Student: The target is pathogenesis-related protein 1 from an orchid, and the binder is a nanobody, numbered sequentially along its chain.

Target sequence: MAKQMQLWLAAAAMLLAICEAELTTNATEQYLQPHNEARAAVGVAPLQWSRTLASKASTLAAHPPGSSSCDFFNETAYFNYGVNQAVAYVLDSPETVVKLWVEEGRRYYNYACNSCAAPEHKAECESYTQVVWRKTVKLGCGKGGCGKDGSHHICLYYPPGNVPGEKPY

Starting nanobody: QVQLQESGGGLVQAGGSLRLSCAASGNVFDIPSMGWYRQAPGKEREFVAGIRPDKPVYADSVKGRFTISRDNAKNTVYLQMNSLKPEDTAVYYCAAFTLYSEDGYWGQGTQVTVSS

Predicted starting complex, target first:
């Protein structure tokens, strides 16, 4: 009788640990899963989450005290990473932001010519091509509040993609 | 494991020139990018110049005065510093970013002092 109760307590503890693990990885998975779905659609290996890149992205997304704007950080100092940035107001989940990078960029990107449909959509095209960049291995993302109701999302990629003259896949 | 050794620092008068070198050794098989950073006393380390296979990148404060170049056969990166100003006084650090280390490997630094 005591052994049966201990088995139930152990089983309950294991179920709680599984639930807690799913909750603690939810934000990471919201960034990672849509990246890896887009990569799978074009036959490219999945990205691995990097806590190092995520920590850097979170620091960059943290706006200075008193900031009233959602300005993007200057990417020059991060020349050794790929970067995607966005500000979201209403549909601001990590999953939604990544899906927008994929869907908006795929709309304008011409794979056959390795080109963007118009110069004004270059940023959208490059957001998509970075997501599906075959040689990129690691991903880390973070977000922070900015302005009145904005969320600044940053994803960092290593090795960087969008190398001029190369196709993403 | 990559080890980096900077050289070429020293004392120079304002308007003068110095050339820094950074040699990489160890597992130098694939280093996609290398860069130069600097730290003045009491300040945070700041980016100076970086080089990827496609092109160099410069901080605004050094554009037109500094040139980064790389000799892949020697696994060495160079920083040619012209028209030096007292504000360029700092310890200059070399960094190498390998396929497997996005934090990079860092040298010990070389002192550059620009006197007026």
């Amino acid at each position: 009788m005591a052994k049966q109760m201990q088995l139930w307590l152990a089983a309950a503890a294991m179920l709680l640990a599984i639930c807690e693990a799913e909750l603690t990885t939810n934000a990471t998975e919201q960034y990672l899963q849509p990246h890896n779905e887009a990569r799978a659609a074009v036959g490219v290996a999945p990205l691995q989450w990097s806590r190092t890149l995520a920590s850097k992205a979170s620091t960059l997304a943290a706006h200075p005290p008193g900031s009233s704007s959602c300005d993007f950080f200057n990417e020059t100092a991060y020349f050794n990473y790929g970067v995607n940035q966005a500000v979201a107001y209403v549909l601001d989940s990590p999953e939604t932001v990544v899906k927008l990078w994929v869907e908006e960029g795929r709309r304008y990107y011409n794979y056959a010519c390795n080109s963007c449909a118009a110069p004004e959509h270059k940023a959208e095209c490059e957001s998509y091509t970075q997501v599906v960049w075959r040689k990129t291995v690691k991903l880390g993302c973070g977000k922070g509040g900015c302005g009145k109701d904005g969320s600044h999302h940053i994803c960092l990629y290593y090795p960087p993609g969008n190398v001029p003259g190369e196709k993403p896949y | 494991q990559v080890q980096l050794q900077e050289s070429g620092g020293g004392l120079v008068q304002a308007g003068g020139s110095l050339r820094l070198s950074c040699a990489a050794s160890g597992n130098v098989f694939d280093i996609p990018s290398m860069g130069w950073y600097r730290q003045a006393p009491g300040k945070e380390r700041e980016f100076v110049a970086g080089i990827r296979p496609d092109k160099p990148v410069y901080a605004d404060s050094v554009k037109g005065r500094f040139t980064i170049s790389r000799d892949n056969a020697k696994n060495t990166v160079y920083l040619q510093m012209n028209s030096l100003k007292p504000e360029d006084t700092a310890v200059y650090y070399c960094a190498a970013f390998t396929l497997y280390s996005e934090d990079g490997y860092w040298g010990q630094g070389t002192q550059v002092t620009v006197s007026s």

Where do they meet?

Tutor: The target's site includes helix residues T52, L53, K56, T76 and A77, strand residues K138 and Y158, and loop residues such as S50, F79, N80, Y81 and P160. Every structure and binding effect here is computed rather than measured. Each step makes one swap in the template, the best design so far.

Student: What does S to T at position 33, in CDR1, do?

Tutor: Computed binding goes down. Serine rests against the target's F79; threonine also reaches N80, but the binder's F97 loses contact with F79.

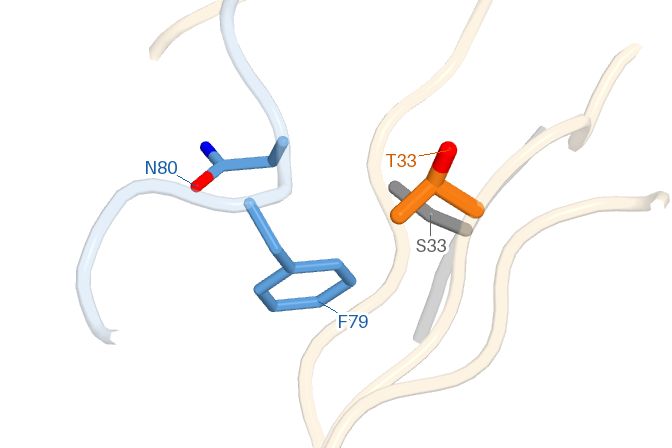
S to T at position 33 near the target's F79 and N80, with the old side chain gray, the new one orange and target residues blue. In every panel, a dashed line is a polar contact in that particular model; a bond that most other predictions lack is treated as absent in the text.

Student: And S to L at position 33?

Tutor: It ranks level with the template. Leucine extends to the target's N80 and P160 as well as F79, while the binder's Y100 loses its backbone hydrogen bond to K138. Gain and loss may cancel.

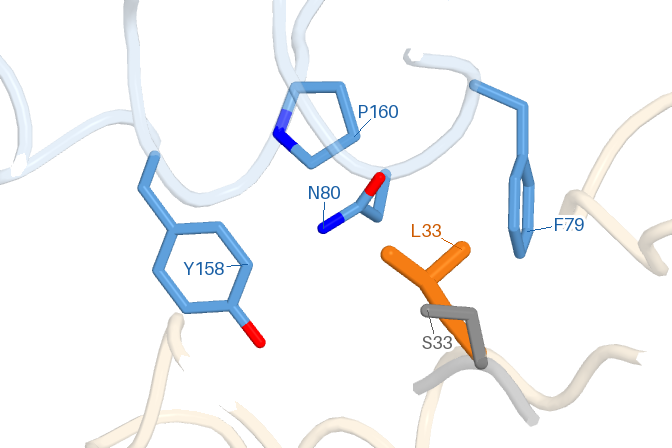
S to L at position 33, with the target's F79, N80, Y158 and P160.

Student: What about E to F at position 102, in CDR3?

Tutor: That is predicted to weaken binding greatly. Glutamate forms a salt bridge with the target's K138, hydrogen-bonds to S50 and, through its backbone, to Y81, and lies against T52, L53 and Y158. With phenylalanine, no reliable bound structure emerges. A bulky, uncharged ring probably cannot satisfy this partly polar spot.

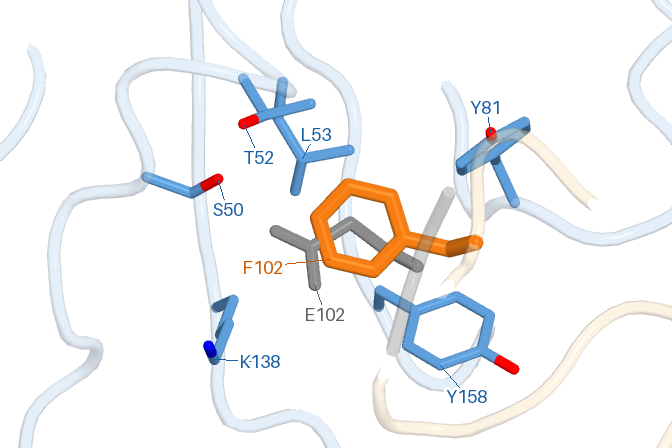
E to F at position 102, with the target's S50, T52, L53, Y81, K138 and Y158.

Student: How does S to I at position 33 fare?

Tutor: Computed binding is essentially unchanged. Isoleucine adds the target's N80 and P160 to serine's F79 contact, but the binder's V57 loses T76 and its F97 loses F79. Extra bulk seems to cost contacts elsewhere.

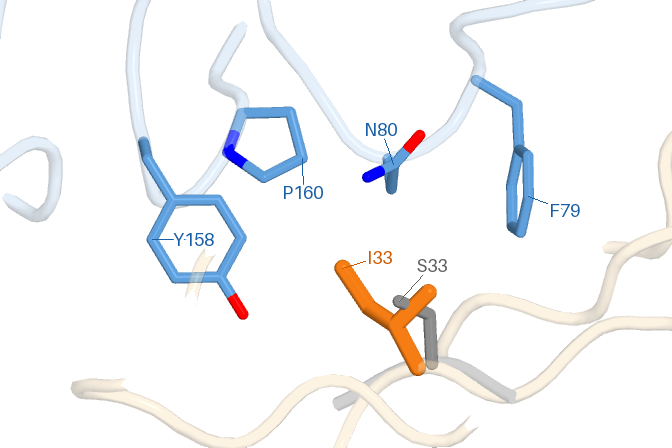
S to I at position 33, with the target's F79, N80, Y158 and P160.

Student: And G to P at position 104, in CDR3?

Tutor: It scores above the template and replaces it. Glycine has no stable contact, and proline only grazes the target's Y81, so any benefit may come from stiffening the loop. The binder's S33 trades packing against F79 for a hydrogen bond to N80, its R52 loses a hydrogen bond to F79's backbone, and its D54 eases away from P164.

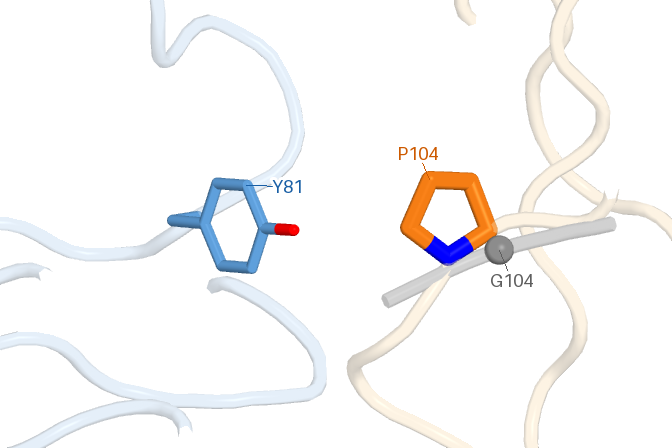
G to P at position 104, with the target's Y81.

Student: What happens with S to Y at position 33?

Tutor: The ranking holds steady. Tyrosine gives up the hydrogen bond to the target's N80 and instead covers F79, N80, Y158 and P160, while the binder's F97 loses F79. Serine stays.

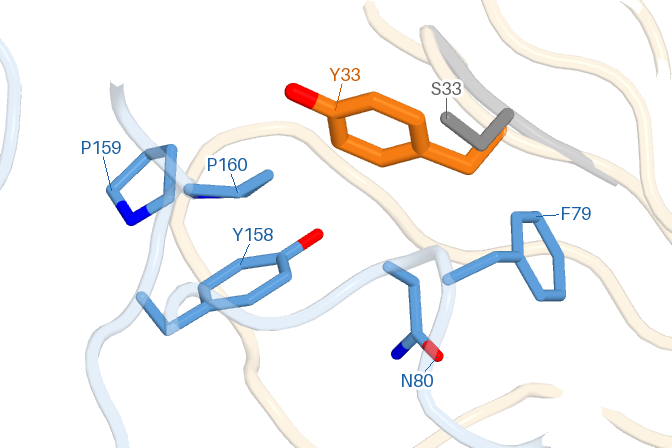
S to Y at position 33, with the target's F79, N80, Y158, P159 and P160.

Student: And D to G at position 103, in CDR3?

Tutor: Computed binding drops sharply. Aspartate only brushes the target's T52 and K56 in this template, and glycine brushes Y81, which explains little. Aspartate does form a salt bridge with K56 in the starting design, so lost charge may matter, as may a looser backbone.

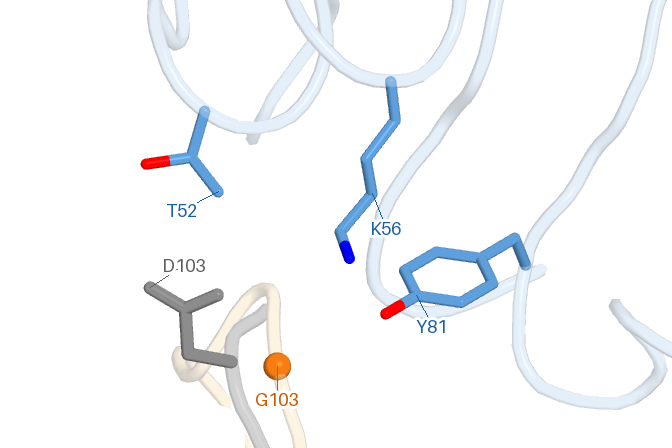
D to G at position 103, with the target's T52, K56 and Y81.

Student: What of F to W at position 97, also in CDR3?

Tutor: This is predicted to strengthen binding, and it enters the template. Phenylalanine lies against the target's F79, N80 and Y81. Tryptophan keeps F79 and N80, reaches Y158 and hydrogen-bonds to Y81, while the binder's R52 regains its bond to F79's backbone. A broader ring with an NH donor plausibly suits this aromatic yet polar patch.

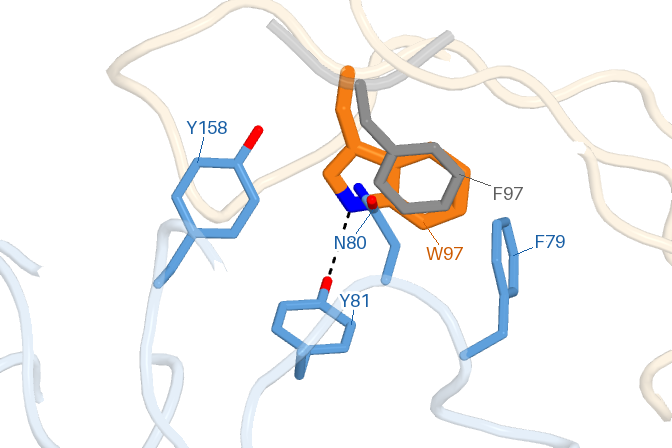
F to W at position 97, with the target's F79, N80, Y81 and Y158.

Student: How about D to V at position 54, in CDR2?

Tutor: It ranks lower. Aspartate skims the target's P164 and valine skims V163, so contacts offer no clear reason. An exposed position may prefer a polar residue.

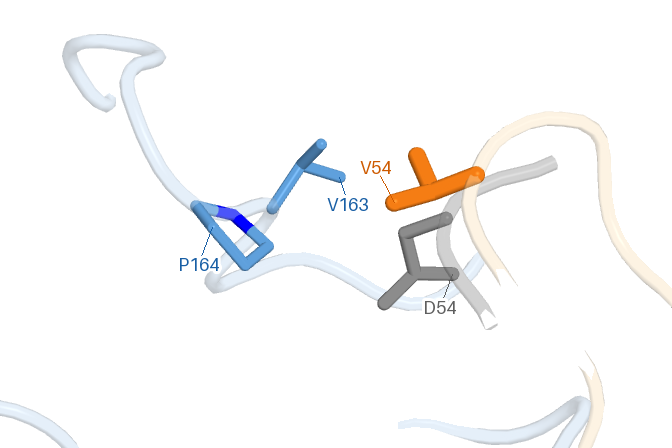
D to V at position 54, with the target's V163 and P164.

Student: And A to H at position 59, in CDR2?

Tutor: It scores about the same. Both residues make only glancing contact with the target's T76, so the larger ring finds no new partner.

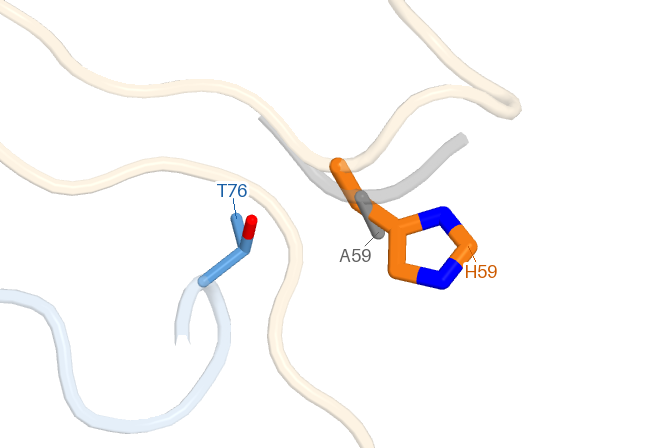
A to H at position 59, with the target's T76.

Student: What does E to P at position 102 do?

Tutor: It scores below the template. Proline retains packing against the target's L53 and Y158 and the backbone bond to Y81. It loses the K138 salt bridge, the S50 hydrogen bond and the T52 contact, again suggesting that the carboxylate matters.

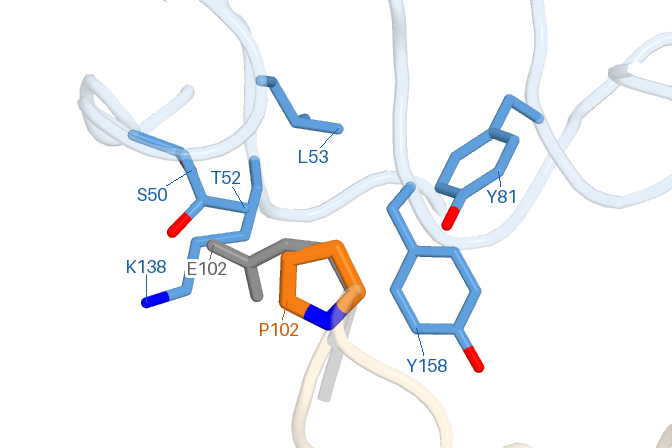
E to P at position 102, with the target's S50, T52, L53, Y81, K138 and Y158.

Student: And S to D at position 101, in CDR3?

Tutor: Computed binding goes up, and the swap is carried forward. Both residues merely graze the target's Y158, so no new contact explains it. Added negative charge may suit a site containing K56 and K138, or aspartate may steady the loop.

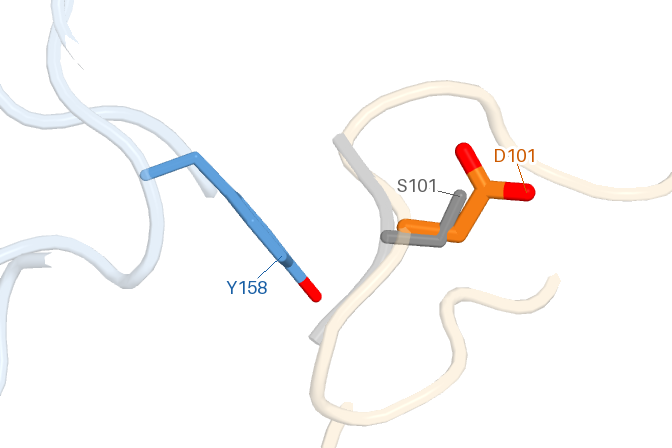
S to D at position 101, with the target's Y158.

Student: What about L to E at position 99, in CDR3?

Tutor: The design ranks no differently. Leucine lightly touches the target's Y158 and P159, while glutamate holds no lasting contact. Extra negative charge does not seem to help at every position.

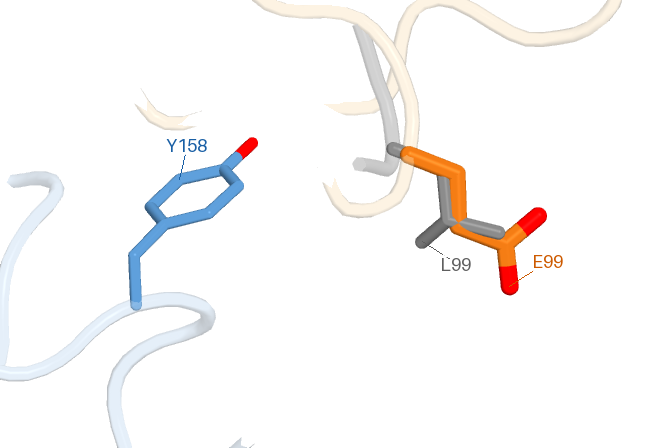
L to E at position 99, with the target's Y158.

Student: And D to T at position 101?

Tutor: Computed binding goes down. Threonine grazes the target's Y158 as aspartate does, and the binder's D103 even gains packing against T52. Aspartate outranks both serine and threonine, which fits a role for its charge.

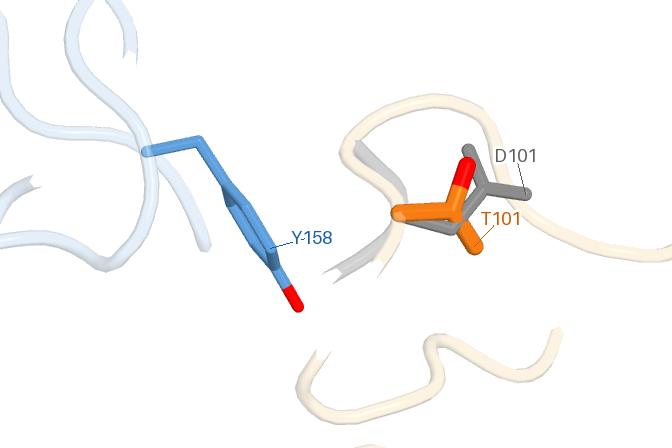
D to T at position 101, with the target's Y158.

Student: How does D to V at position 54 fare in this template?

Tutor: It again ranks lower. Both residues now skim the target's P164, leaving the loss unexplained by contacts.

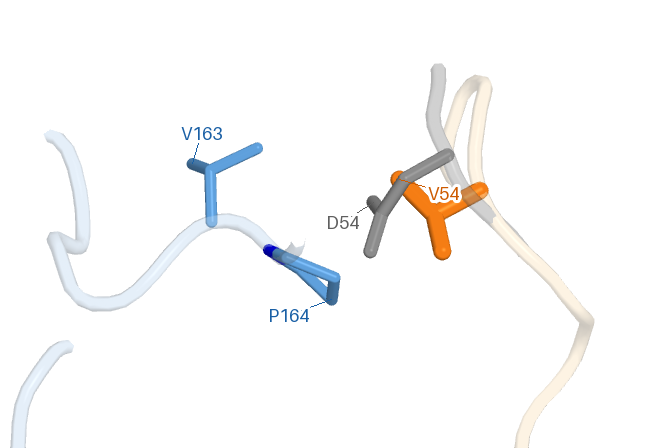
D to V at position 54, with the target's V163 and P164.

Student: And L to S at position 99?

Tutor: Predicted binding stays about level. Serine brushes the target's Y158 and P159 just as leucine does, so the hydrophobic side chain appears dispensable.

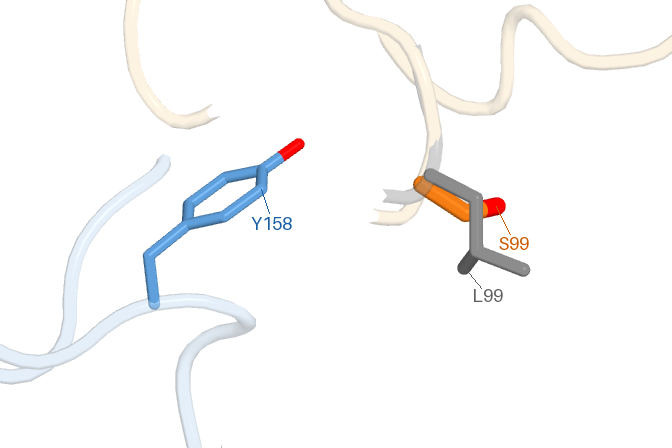
L to S at position 99, with the target's Y158.

Student: What happens with Y to A at position 100, in CDR3?

Tutor: It scores on a par with the template. The hydrogen bond to the target's K138 comes from the binder's backbone, so alanine keeps it without the ring. The binder's D103 also picks up packing against T52.

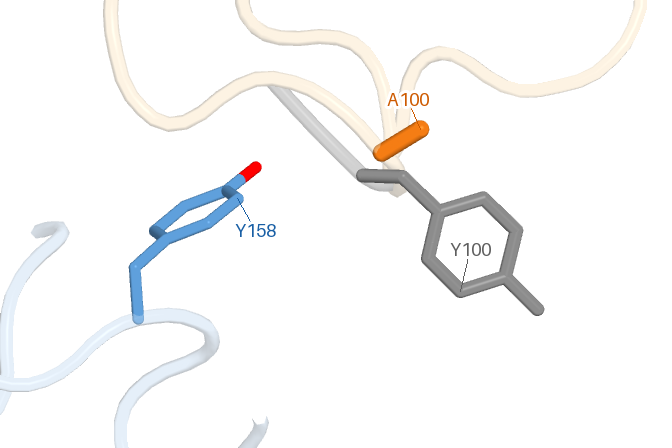
Y to A at position 100, with the target's Y158.

Student: And Y to H at position 58, in CDR2?

Tutor: Computed binding is much the same. Either ring is only marginally in contact with the target's T76, which probably leaves little to gain or lose.

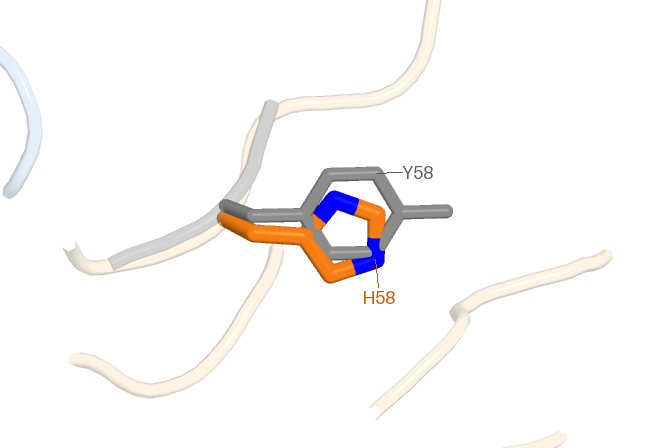
Y to H at position 58, with no target residue close enough to be drawn.

Student: Which design is best overall?

Tutor: The one combining G to P at position 104, F to W at position 97 and S to D at position 101. It ranks far higher than the start, and its interface is predicted with confidence.

Final nanobody: QVQLQESGGGLVQAGGSLRLSCAASGNVFDIPSMGWYRQAPGKEREFVAGIRPDKPVYADSVKGRFTISRDNAKNTVYLQMNSLKPEDTAVYYCAAWTLYDEDPYWGQGTQVTVSS

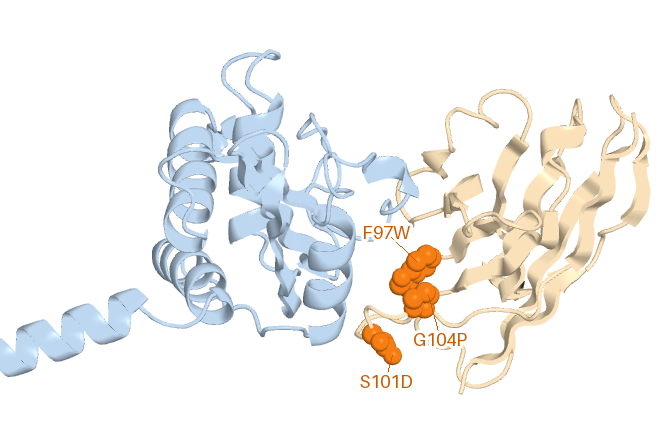
The final complex, with the target pale blue, the binder pale orange and side chains that differ from the start as orange spheres.

Student: So what does this target want from a binder?

Tutor: The predictions favor an acidic CDR3. The binder's E102 pairs with the target's K138 and S50, D103 pairs with K56, and aspartate is preferred at 101 despite little contact. They also favor tryptophan at 97, against the target's F79, N80, Y81 and Y158, and proline at 104, perhaps for rigidity.

The binder's F47, R52 and V57 surround the target's F79, and its Y37 hydrogen-bonds to A77's backbone, though none of these is varied. Binder positions 98 and 100 bond through their backbones, and positions 58, 59, 99 and 100 tolerate the swaps tried. Serine suffices at 33, hydrogen-bonding to the target's N80, and larger residues bring no predicted gain.

The predictions argue against removing the acids at 101, 102 or 103, especially with phenylalanine at 102 or glycine at 103, and against valine at 54 or threonine at 33.